# Minibinder variants against an SKP1 component POZ domain-containing protein

The target is the SKP1 component POZ domain-containing protein of *Hepatospora eriocheir*.

Target sequence: MIKKIKMITKDKTVLPVGYKSFNKFRMICKMIELHPLDQNYEFEIPFDSKILLQVCDFAANDNVKLVKNYNPINIHFKNDVVQKLENHSFETLVSILSLAMYLDYPFLSELIGKLISIKLSPLPKTDLLKYTQFNAEKCDNEE

Starting binder: SKRERIEEEMAEFQARLARVMGFFLDVLARTPSGSTIEAVRGIFRRFRRVYRRKRRAFPRFPRR

Structure prediction before any mutation:
Amino acid sequence: MIKKIKMITKDKTVLPVGYKSFNKFRMICKMIELHPLDQNYEFEIPFDSKILLQVCDFAANDNVKLVKNYNPINIHFKNDVVQKLENHSFETLVSILSLAMYLDYPFLSELIGKLISIKLSPLPKTDLLKYTQFNAEKCDNEE
Amino acid sequence: SKRERIEEEMAEFQARLARVMGFFLDVLARTPSGSTIEAVRGIFRRFRRVYRRKRRAFPRFPRR
């Protein structure tokens, strides 16, 4: 069983990626299956190493199991998972989503897509105050 | 065949892209604004670039 692969980033950094991370990248798994005799797998990933590290770190700690034909409505996003990601800038979230799409990483794609949708929604000031109070209260209670 | 595998991967990418863009279009349908429209257009342009890069690179994966 392949335990580690290499990803070559847009900035030409070579990153080793372990099985705990890459087993969530359906594109990578399909390509390994198509080339089963290879001993060393290197993939060009046209994203900055900073973004790739974010995705790999998330994937290594991701315990969600999605079947191929999952229903997005049934995906539950735990608050601690959302809190880890929601503080990224809009540009960073779009980059993470783009990379998740490139790698065919379904859970992260759905999660970041929903986070970006929330950030895109125009809210009246009163709704923003409710959102801010909810987030602050939730963070205080969880810590 | 490898060509069939490539077209399956690109079709799966397109299907997920359509689903993710659907989230953004639902936002626009409820409360359109100029800044939201420009943000969604920017995201779509980035995704089209990702699609082209993936389609070009996929037949050569993994690198030797």

All structures and outcomes here are model predictions, and no binding was measured.

## 1. R19V

R19V, compared with the starting binder, produces much tighter predicted binding. In the binder's first helix, Arg19 hydrogen-bonds to target Tyr70, touches Pro72 and forms a salt bridge with Glu110. Valine simply rests against Glu110, while binder Arg16 switches its salt bridge from target Asp104 to Glu110. These contacts do not readily explain so large a gain. This variant becomes the current lead.

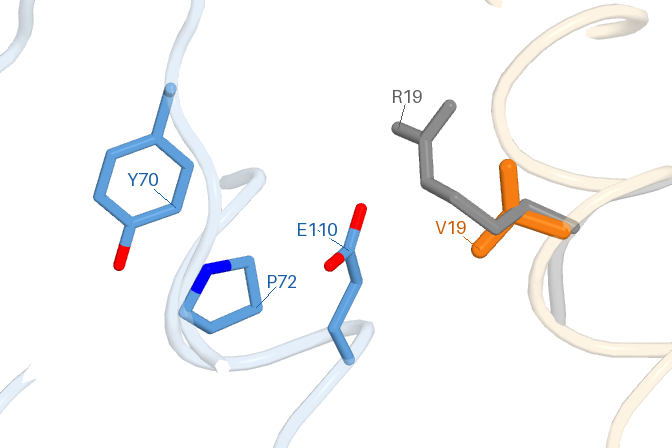
R19V beside target Tyr70, Pro72 and Glu110, with the old side chain gray, the new one orange and target residues blue. Throughout, dashed lines are the polar contacts of just the one model drawn; some don't hold up in repeat predictions, and the text doesn't count them.

## 2. F47W/R53S

F47W/R53S: a much worse binder, by prediction. In the second helix, Phe47 lies against target Leu97 and Met101, and Arg53 against Pro46. The variant cannot be placed reliably on the target. Tryptophan may be too bulky, but either swap could be responsible.

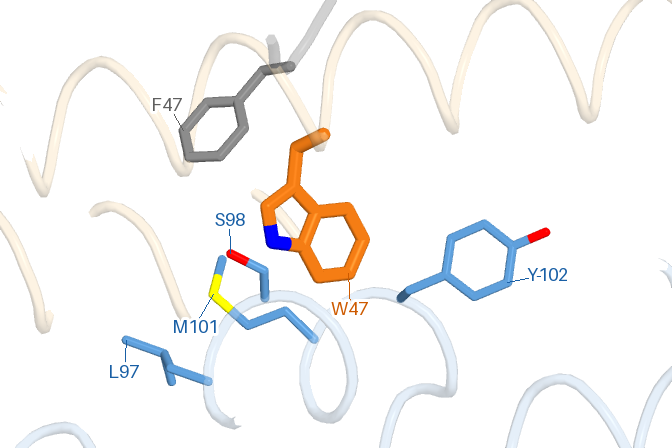
F47W with target Leu97, Ser98, Met101 and Tyr102.

## 3. E12W/F47Y

With E12W/F47Y in place, the target is predicted to be engaged far worse than by the current lead. The swaps remove first-helix Glu12 from near the like-charged target Asp104 and add a hydroxyl to the ring facing Leu97 and Met101. No dependable binding mode emerges, so any relief of repulsion seems to be outweighed.

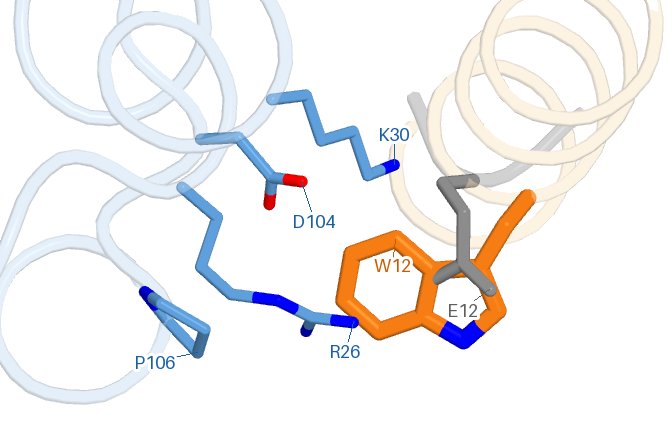
E12W, overlaid on the earlier pose, with target Arg26, Lys30, Asp104 and Pro106.

## 4. F24Y

The F24Y variant is thought to leave this binder far less able to bind the target. First-helix Phe24 nestles among target Gly113, Ile116, Ser117 and Leu120, whereas the tyrosine variant's placement is uncertain. This largely nonpolar site probably lacks room or a partner for a hydroxyl.

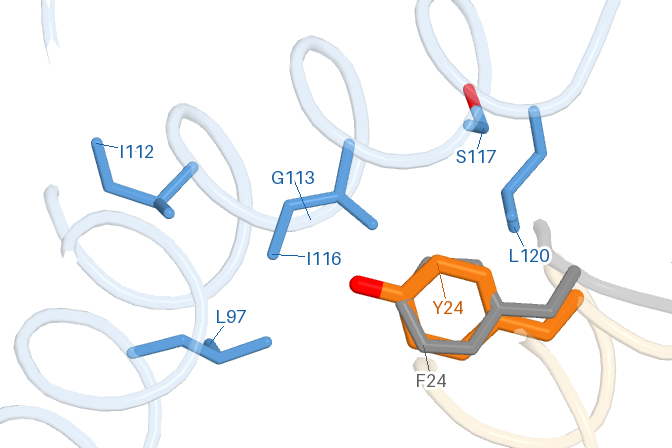
F24Y, overlaid on the earlier pose, with target Leu97, Gly113, Ile116, Ser117 and Leu120.

## 5. R53L/F58Y

The binder bearing R53L/F58Y outperforms the current lead in the model. Both swaps are in the second helix. Leu53 keeps arginine's contact with target Pro46 and adds Tyr102, plausibly a better match for these rings. Tyr58 touches target Met27 and Met31, as phenylalanine does, and binder Arg16 regains its salt bridge with Asp104. The swaps are carried forward together, their separate shares unknown.

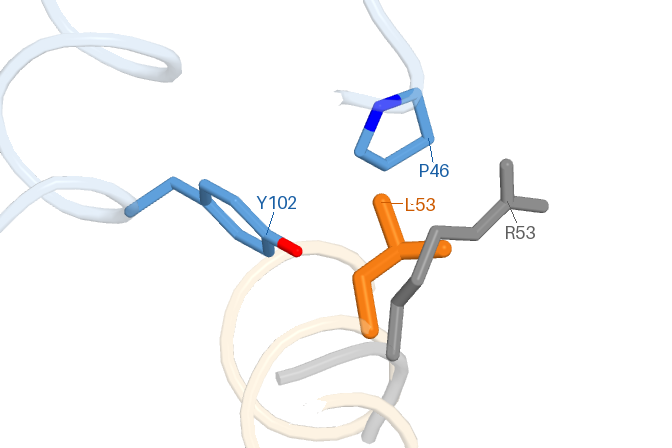
R53L with target Pro46 and Tyr102.

## 6. P62N

P62N, compared with the current lead, produces equivalent predicted binding. In the binder's tail, Pro62 sits against target His35, Tyr41 and Phe43, while asparagine only grazes His35. The proline's contacts therefore appear dispensable. The lead is unchanged.

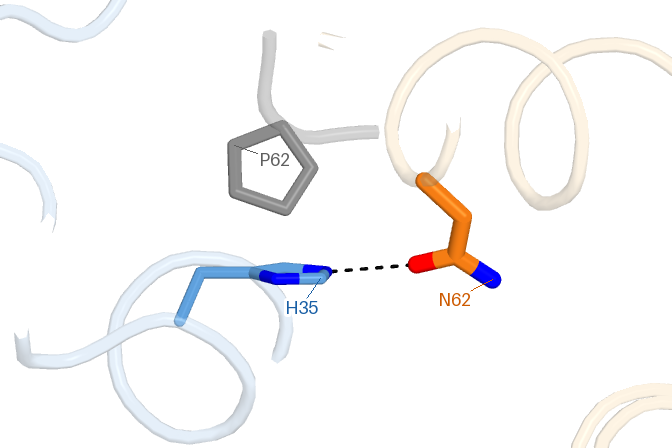
P62N near target His35, with the old binder overlaid on the new pose.

## 7. R16F/K54Y

R16F/K54Y: a far weaker predicted binder. First-helix Arg16 pairs with target Asp104, and second-helix Lys54 lies along Tyr102 and hydrogen-bonds to its backbone. With aromatic rings replacing both positive side chains, the model finds no convincing complex. Losing either polar link could contribute.

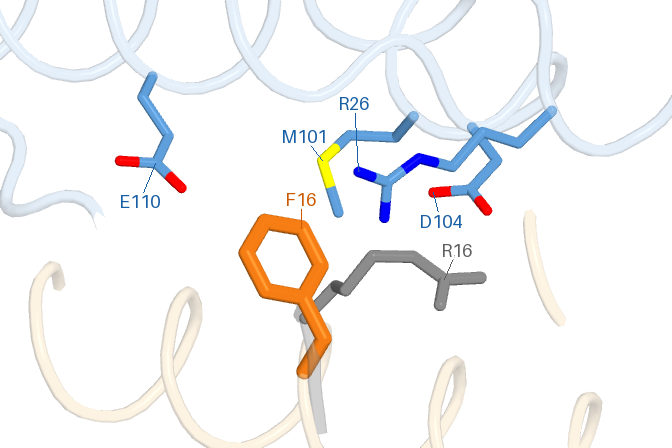
R16F, overlaid on the earlier pose, with target Arg26, Met101, Asp104 and Glu110.

## 8. R16N/A57W

With R16N/A57W in place, the modelled engagement of the target is much worse than with the current lead. Asn16 offers target Asp104 a neutral hydrogen bond in place of a salt bridge. In the second helix, Ala57 skims target Met27 and Tyr102, and the much larger tryptophan still only brushes Met31, Glu44 and Tyr102. Binder Phe24 also loses target Leu120. Neither swap can be blamed alone.

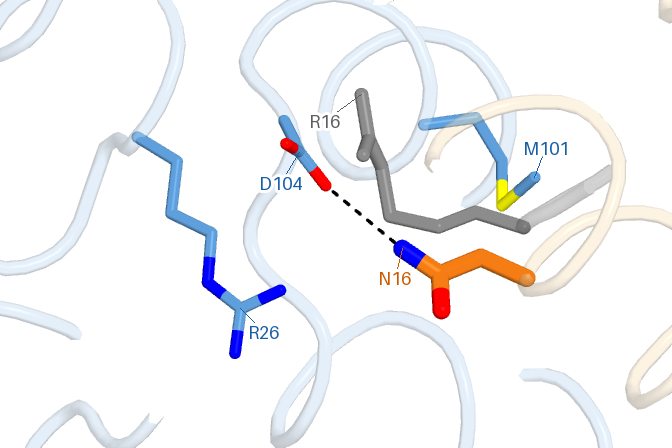
R16N with target Arg26, Met101 and Asp104.

## 9. F61Y/P62A

The F61Y/P62A variant is expected to leave this binder about as able to bind the target as the current lead. In the tail, Tyr61 keeps phenylalanine's contacts with target Met31 and Phe43, loses Met27, and hydrogen-bonds with His35 and the Glu44 backbone. Ala62 gives up most of proline's packing. The tail seems tolerant, and the swaps are not kept.

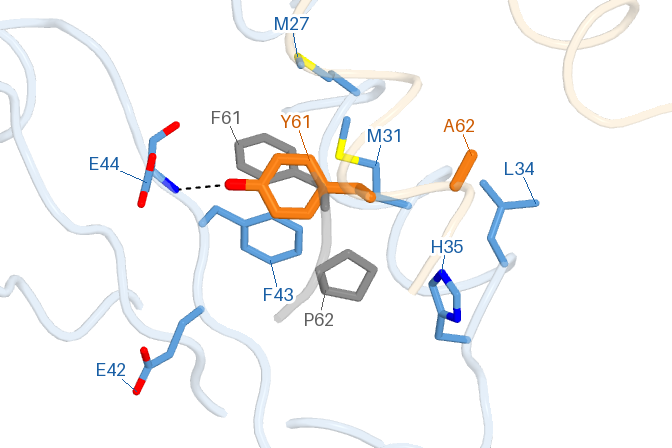
F61Y/P62A with target Met27, Met31, Leu34, His35, Glu42, Phe43 and Glu44.

## 10. R5A/F61L

The binder bearing R5A/F61L is predicted to outperform the current lead. Early in the first helix, alanine gives up most of Arg5's contact with target Leu34. Leu61 meets His35 instead of phenylalanine's partners, Met27, Met31, Phe43 and Glu44. Binder Lys2 now reaches target His35, and Tyr58 reaches Lys30. The gain may come from this resettling, though neither swap is isolated. Both join the lead.

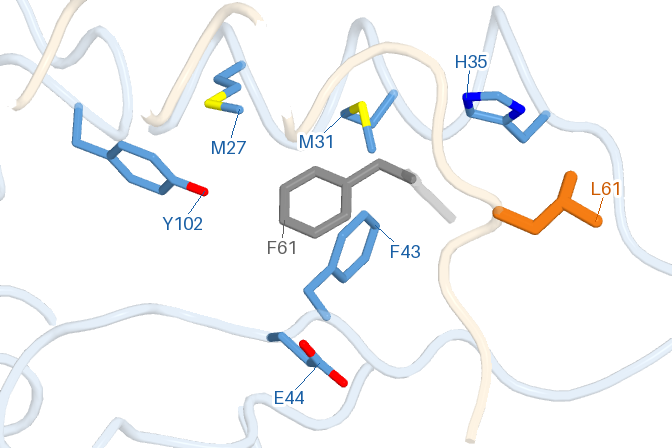
F61L with target Met27, Met31, His35, Phe43, Glu44 and Tyr102.

## 11. R30E/R46F

R30E/R46F, compared with the current lead, produces much looser computed binding. At the end of the first helix, Arg30 hydrogen-bonds to the side chain and backbone of target Ser121. Glutamate cannot donate such bonds and merely grazes Leu123 and Tyr131. In the second helix, Phe46 keeps target Val94 but forfeits arginine's salt bridge with Glu91. Either loss may matter.

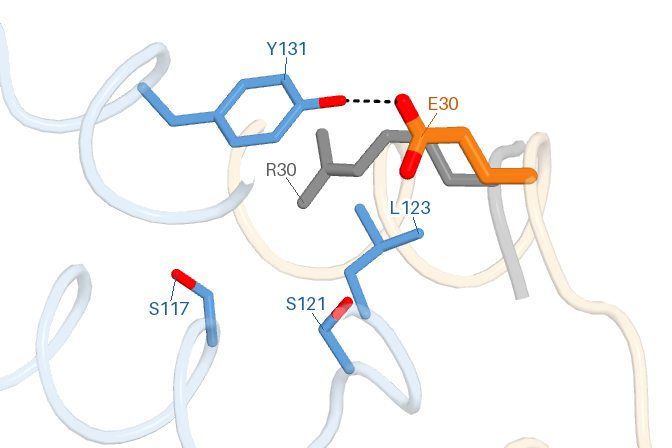
R30E with target Ser117, Ser121, Leu123 and Tyr131.

## 12. E9D/F23T

E9D/F23T: a worse binder, according to the model. In the first helix, Asp9 preserves glutamate's salt bridge with target Lys30. Phe23 covers target Glu110, Gly113 and Lys114, but threonine hardly reaches Gly113 and Ser117, and the binder shifts. Losing a broad ring over the exposed glycine is the likelier cause, though it is not tested alone.

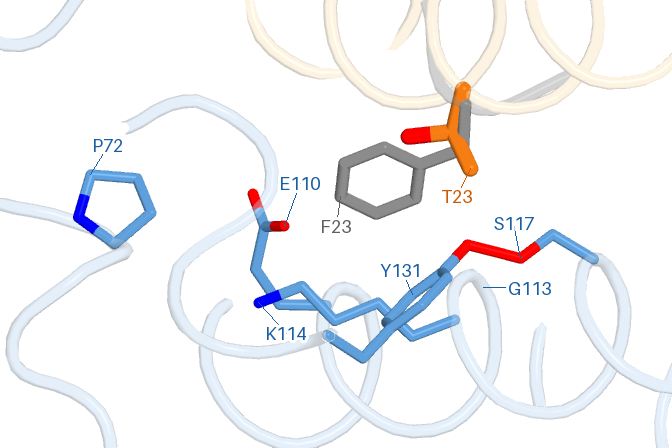
F23T with target Glu110, Gly113, Lys114 and Ser117.

## 13. V27Q/A57R

With V27Q/A57R in place, the target is expected to be engaged far worse than by the current lead. First-helix Val27 fits against target Ser117, Leu120 and Ser121, while the longer, polar glutamine retains only Ser117. Arg57 makes fuller contact than alanine with target Met27 and Tyr102, but the binder moves and its Glu9 loses the salt bridge to Lys30. Either swap could drive the shift.

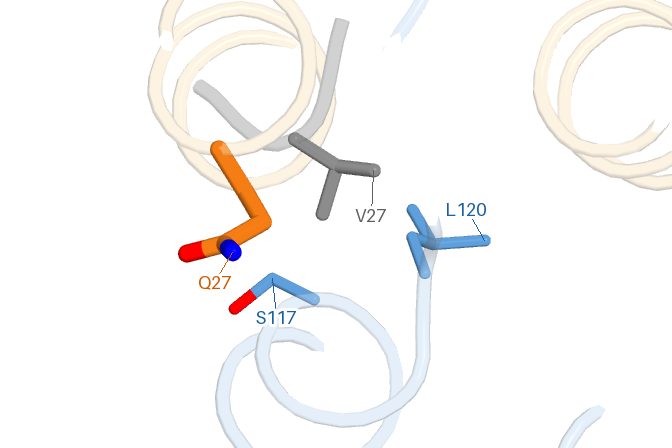
V27Q with target Ser117 and Leu120, the old binder overlaid on the new pose.

## 14. Y58F

The Y58F variant is thought to leave this binder less able to bind the target. Phenylalanine keeps target Met27, Lys30 and Met31 and adds Leu34, but the hydrogen bond from this position's backbone to His35 disappears. The binder shifts, and its Arg16 loses the salt bridge with Asp104. The hydroxyl seems to help indirectly, suggesting that it also contributes in variant 5.

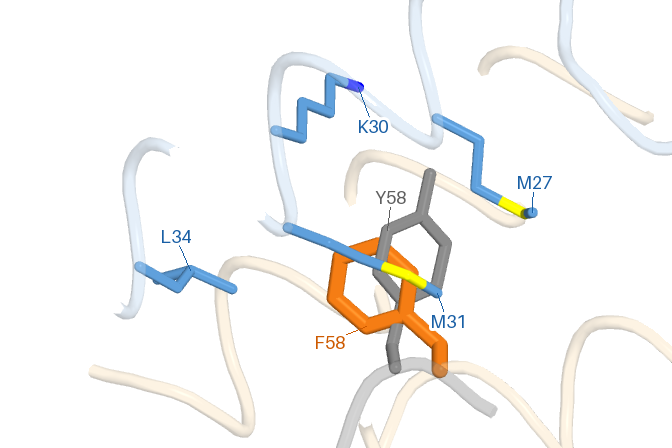
Y58F with target Met27, Lys30, Met31 and Leu34.

## 15. V40A/V50L

The binder bearing V40A/V50L falls far short of the current lead in the prediction. In the second helix, alanine loses Val40's slight contact with target Leu120. Leu50 keeps valine's partners, target Ser98, Met101 and Tyr102, and adds the target's own Phe47, yet binder Arg30 loses its hydrogen bonds to Ser121. Leucine may crowd the interface, or alanine may loosen the binder's fold.

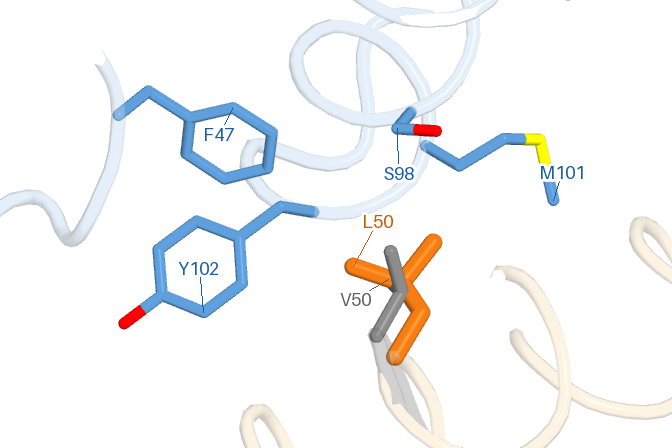
V50L with target Phe47, Ser98, Met101 and Tyr102, the old binder overlaid on the new pose.

## 16. R16A

R16A, compared with the current lead, produces looser predicted binding. Alanine only brushes target Met101, and the salt bridge with Asp104 is gone. Arginine thus appears useful despite lying near the like-charged target Arg26.

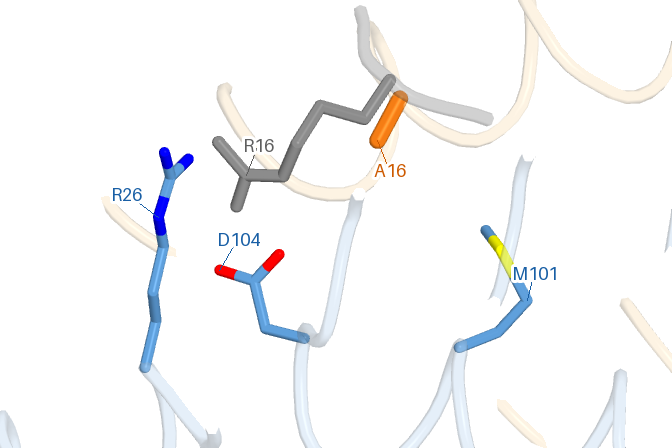
R16A with target Arg26, Met101 and Asp104.

## 17. R16I

R16I: a much worse binder in the model. Isoleucine contacts target Met101, Asp104 and Pro106 but cannot replace arginine's charge pairing, and binder Glu9 loses its salt bridge with Lys30. Nonpolar bulk beside an aspartate may explain why it fares worse than alanine.

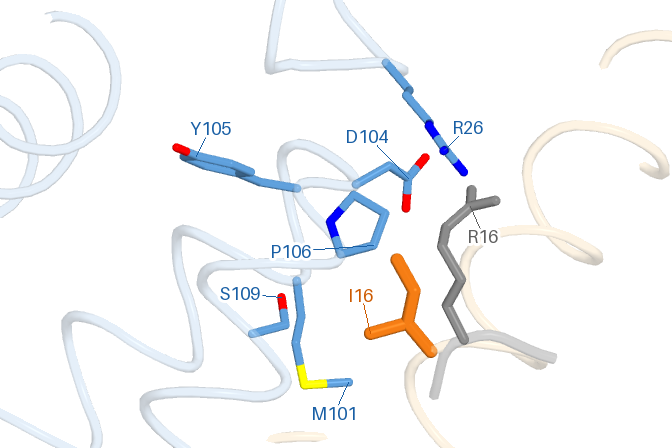
R16I with target Arg26, Met101, Asp104 and Pro106.

## 18. F47Y

With F47Y in place, the computed engagement of the target is far worse than with the current lead. Tyrosine keeps phenylalanine's contact with target Leu97 and adds Met101, but binder Val20 loses Met101 and Val27 loses Ser121. A larger, more polar ring probably disturbs this hydrophobic patch, consistent with variants 2 and 3.

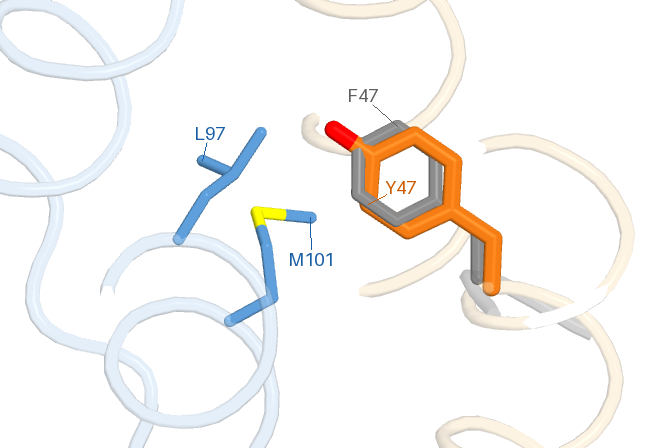
F47Y with target Leu97 and Met101.

## What the predictions favor

The best design overall is variant 10, which carries R5A/R19V/R53L/F58Y/F61L and is predicted to bind far better than the starting binder, with a confidently modelled interface.

Final binder: SKREAIEEEMAEFQARLAVVMGFFLDVLARTPSGSTIEAVRGIFRRFRRVYRLKRRAYPRLPRR

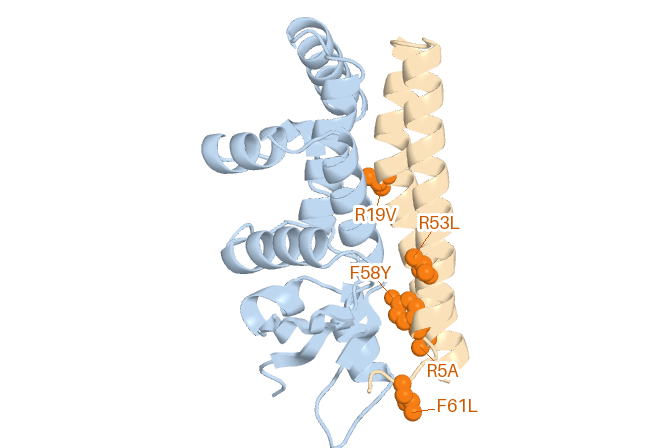
The final complex, with the target pale blue, the binder pale orange and side chains that differ from the start as orange spheres.

The predictions favor a close-fitting hydrophobic center. Binder Phe24 sits among target Leu97, Gly113, Ile116, Ser117 and Leu120, with binder Phe47 also against Leu97, and tyrosine at either position is costly. Binder Phe23 over target Gly113, Val27 against Leu120, and Val50 and Leu53 against Tyr102 also look worth keeping, although that evidence comes from paired swaps.

Around this center, the model prefers binder Arg16 near target Asp104, valine over arginine at position 19, and tyrosine over phenylalanine at 58. Paired swaps also support keeping binder Arg30 for target Ser121, Arg46 for Glu91 and Lys54 for the Tyr102 backbone. Tail positions 61 and 62 are more forgiving, and Leu61 is favored together with Ala5.

The changes to avoid are added bulk or polarity in the center and the removal of these charged side chains. Extra contacts at one position are a poor guide, since they often come with losses elsewhere in the predicted interface.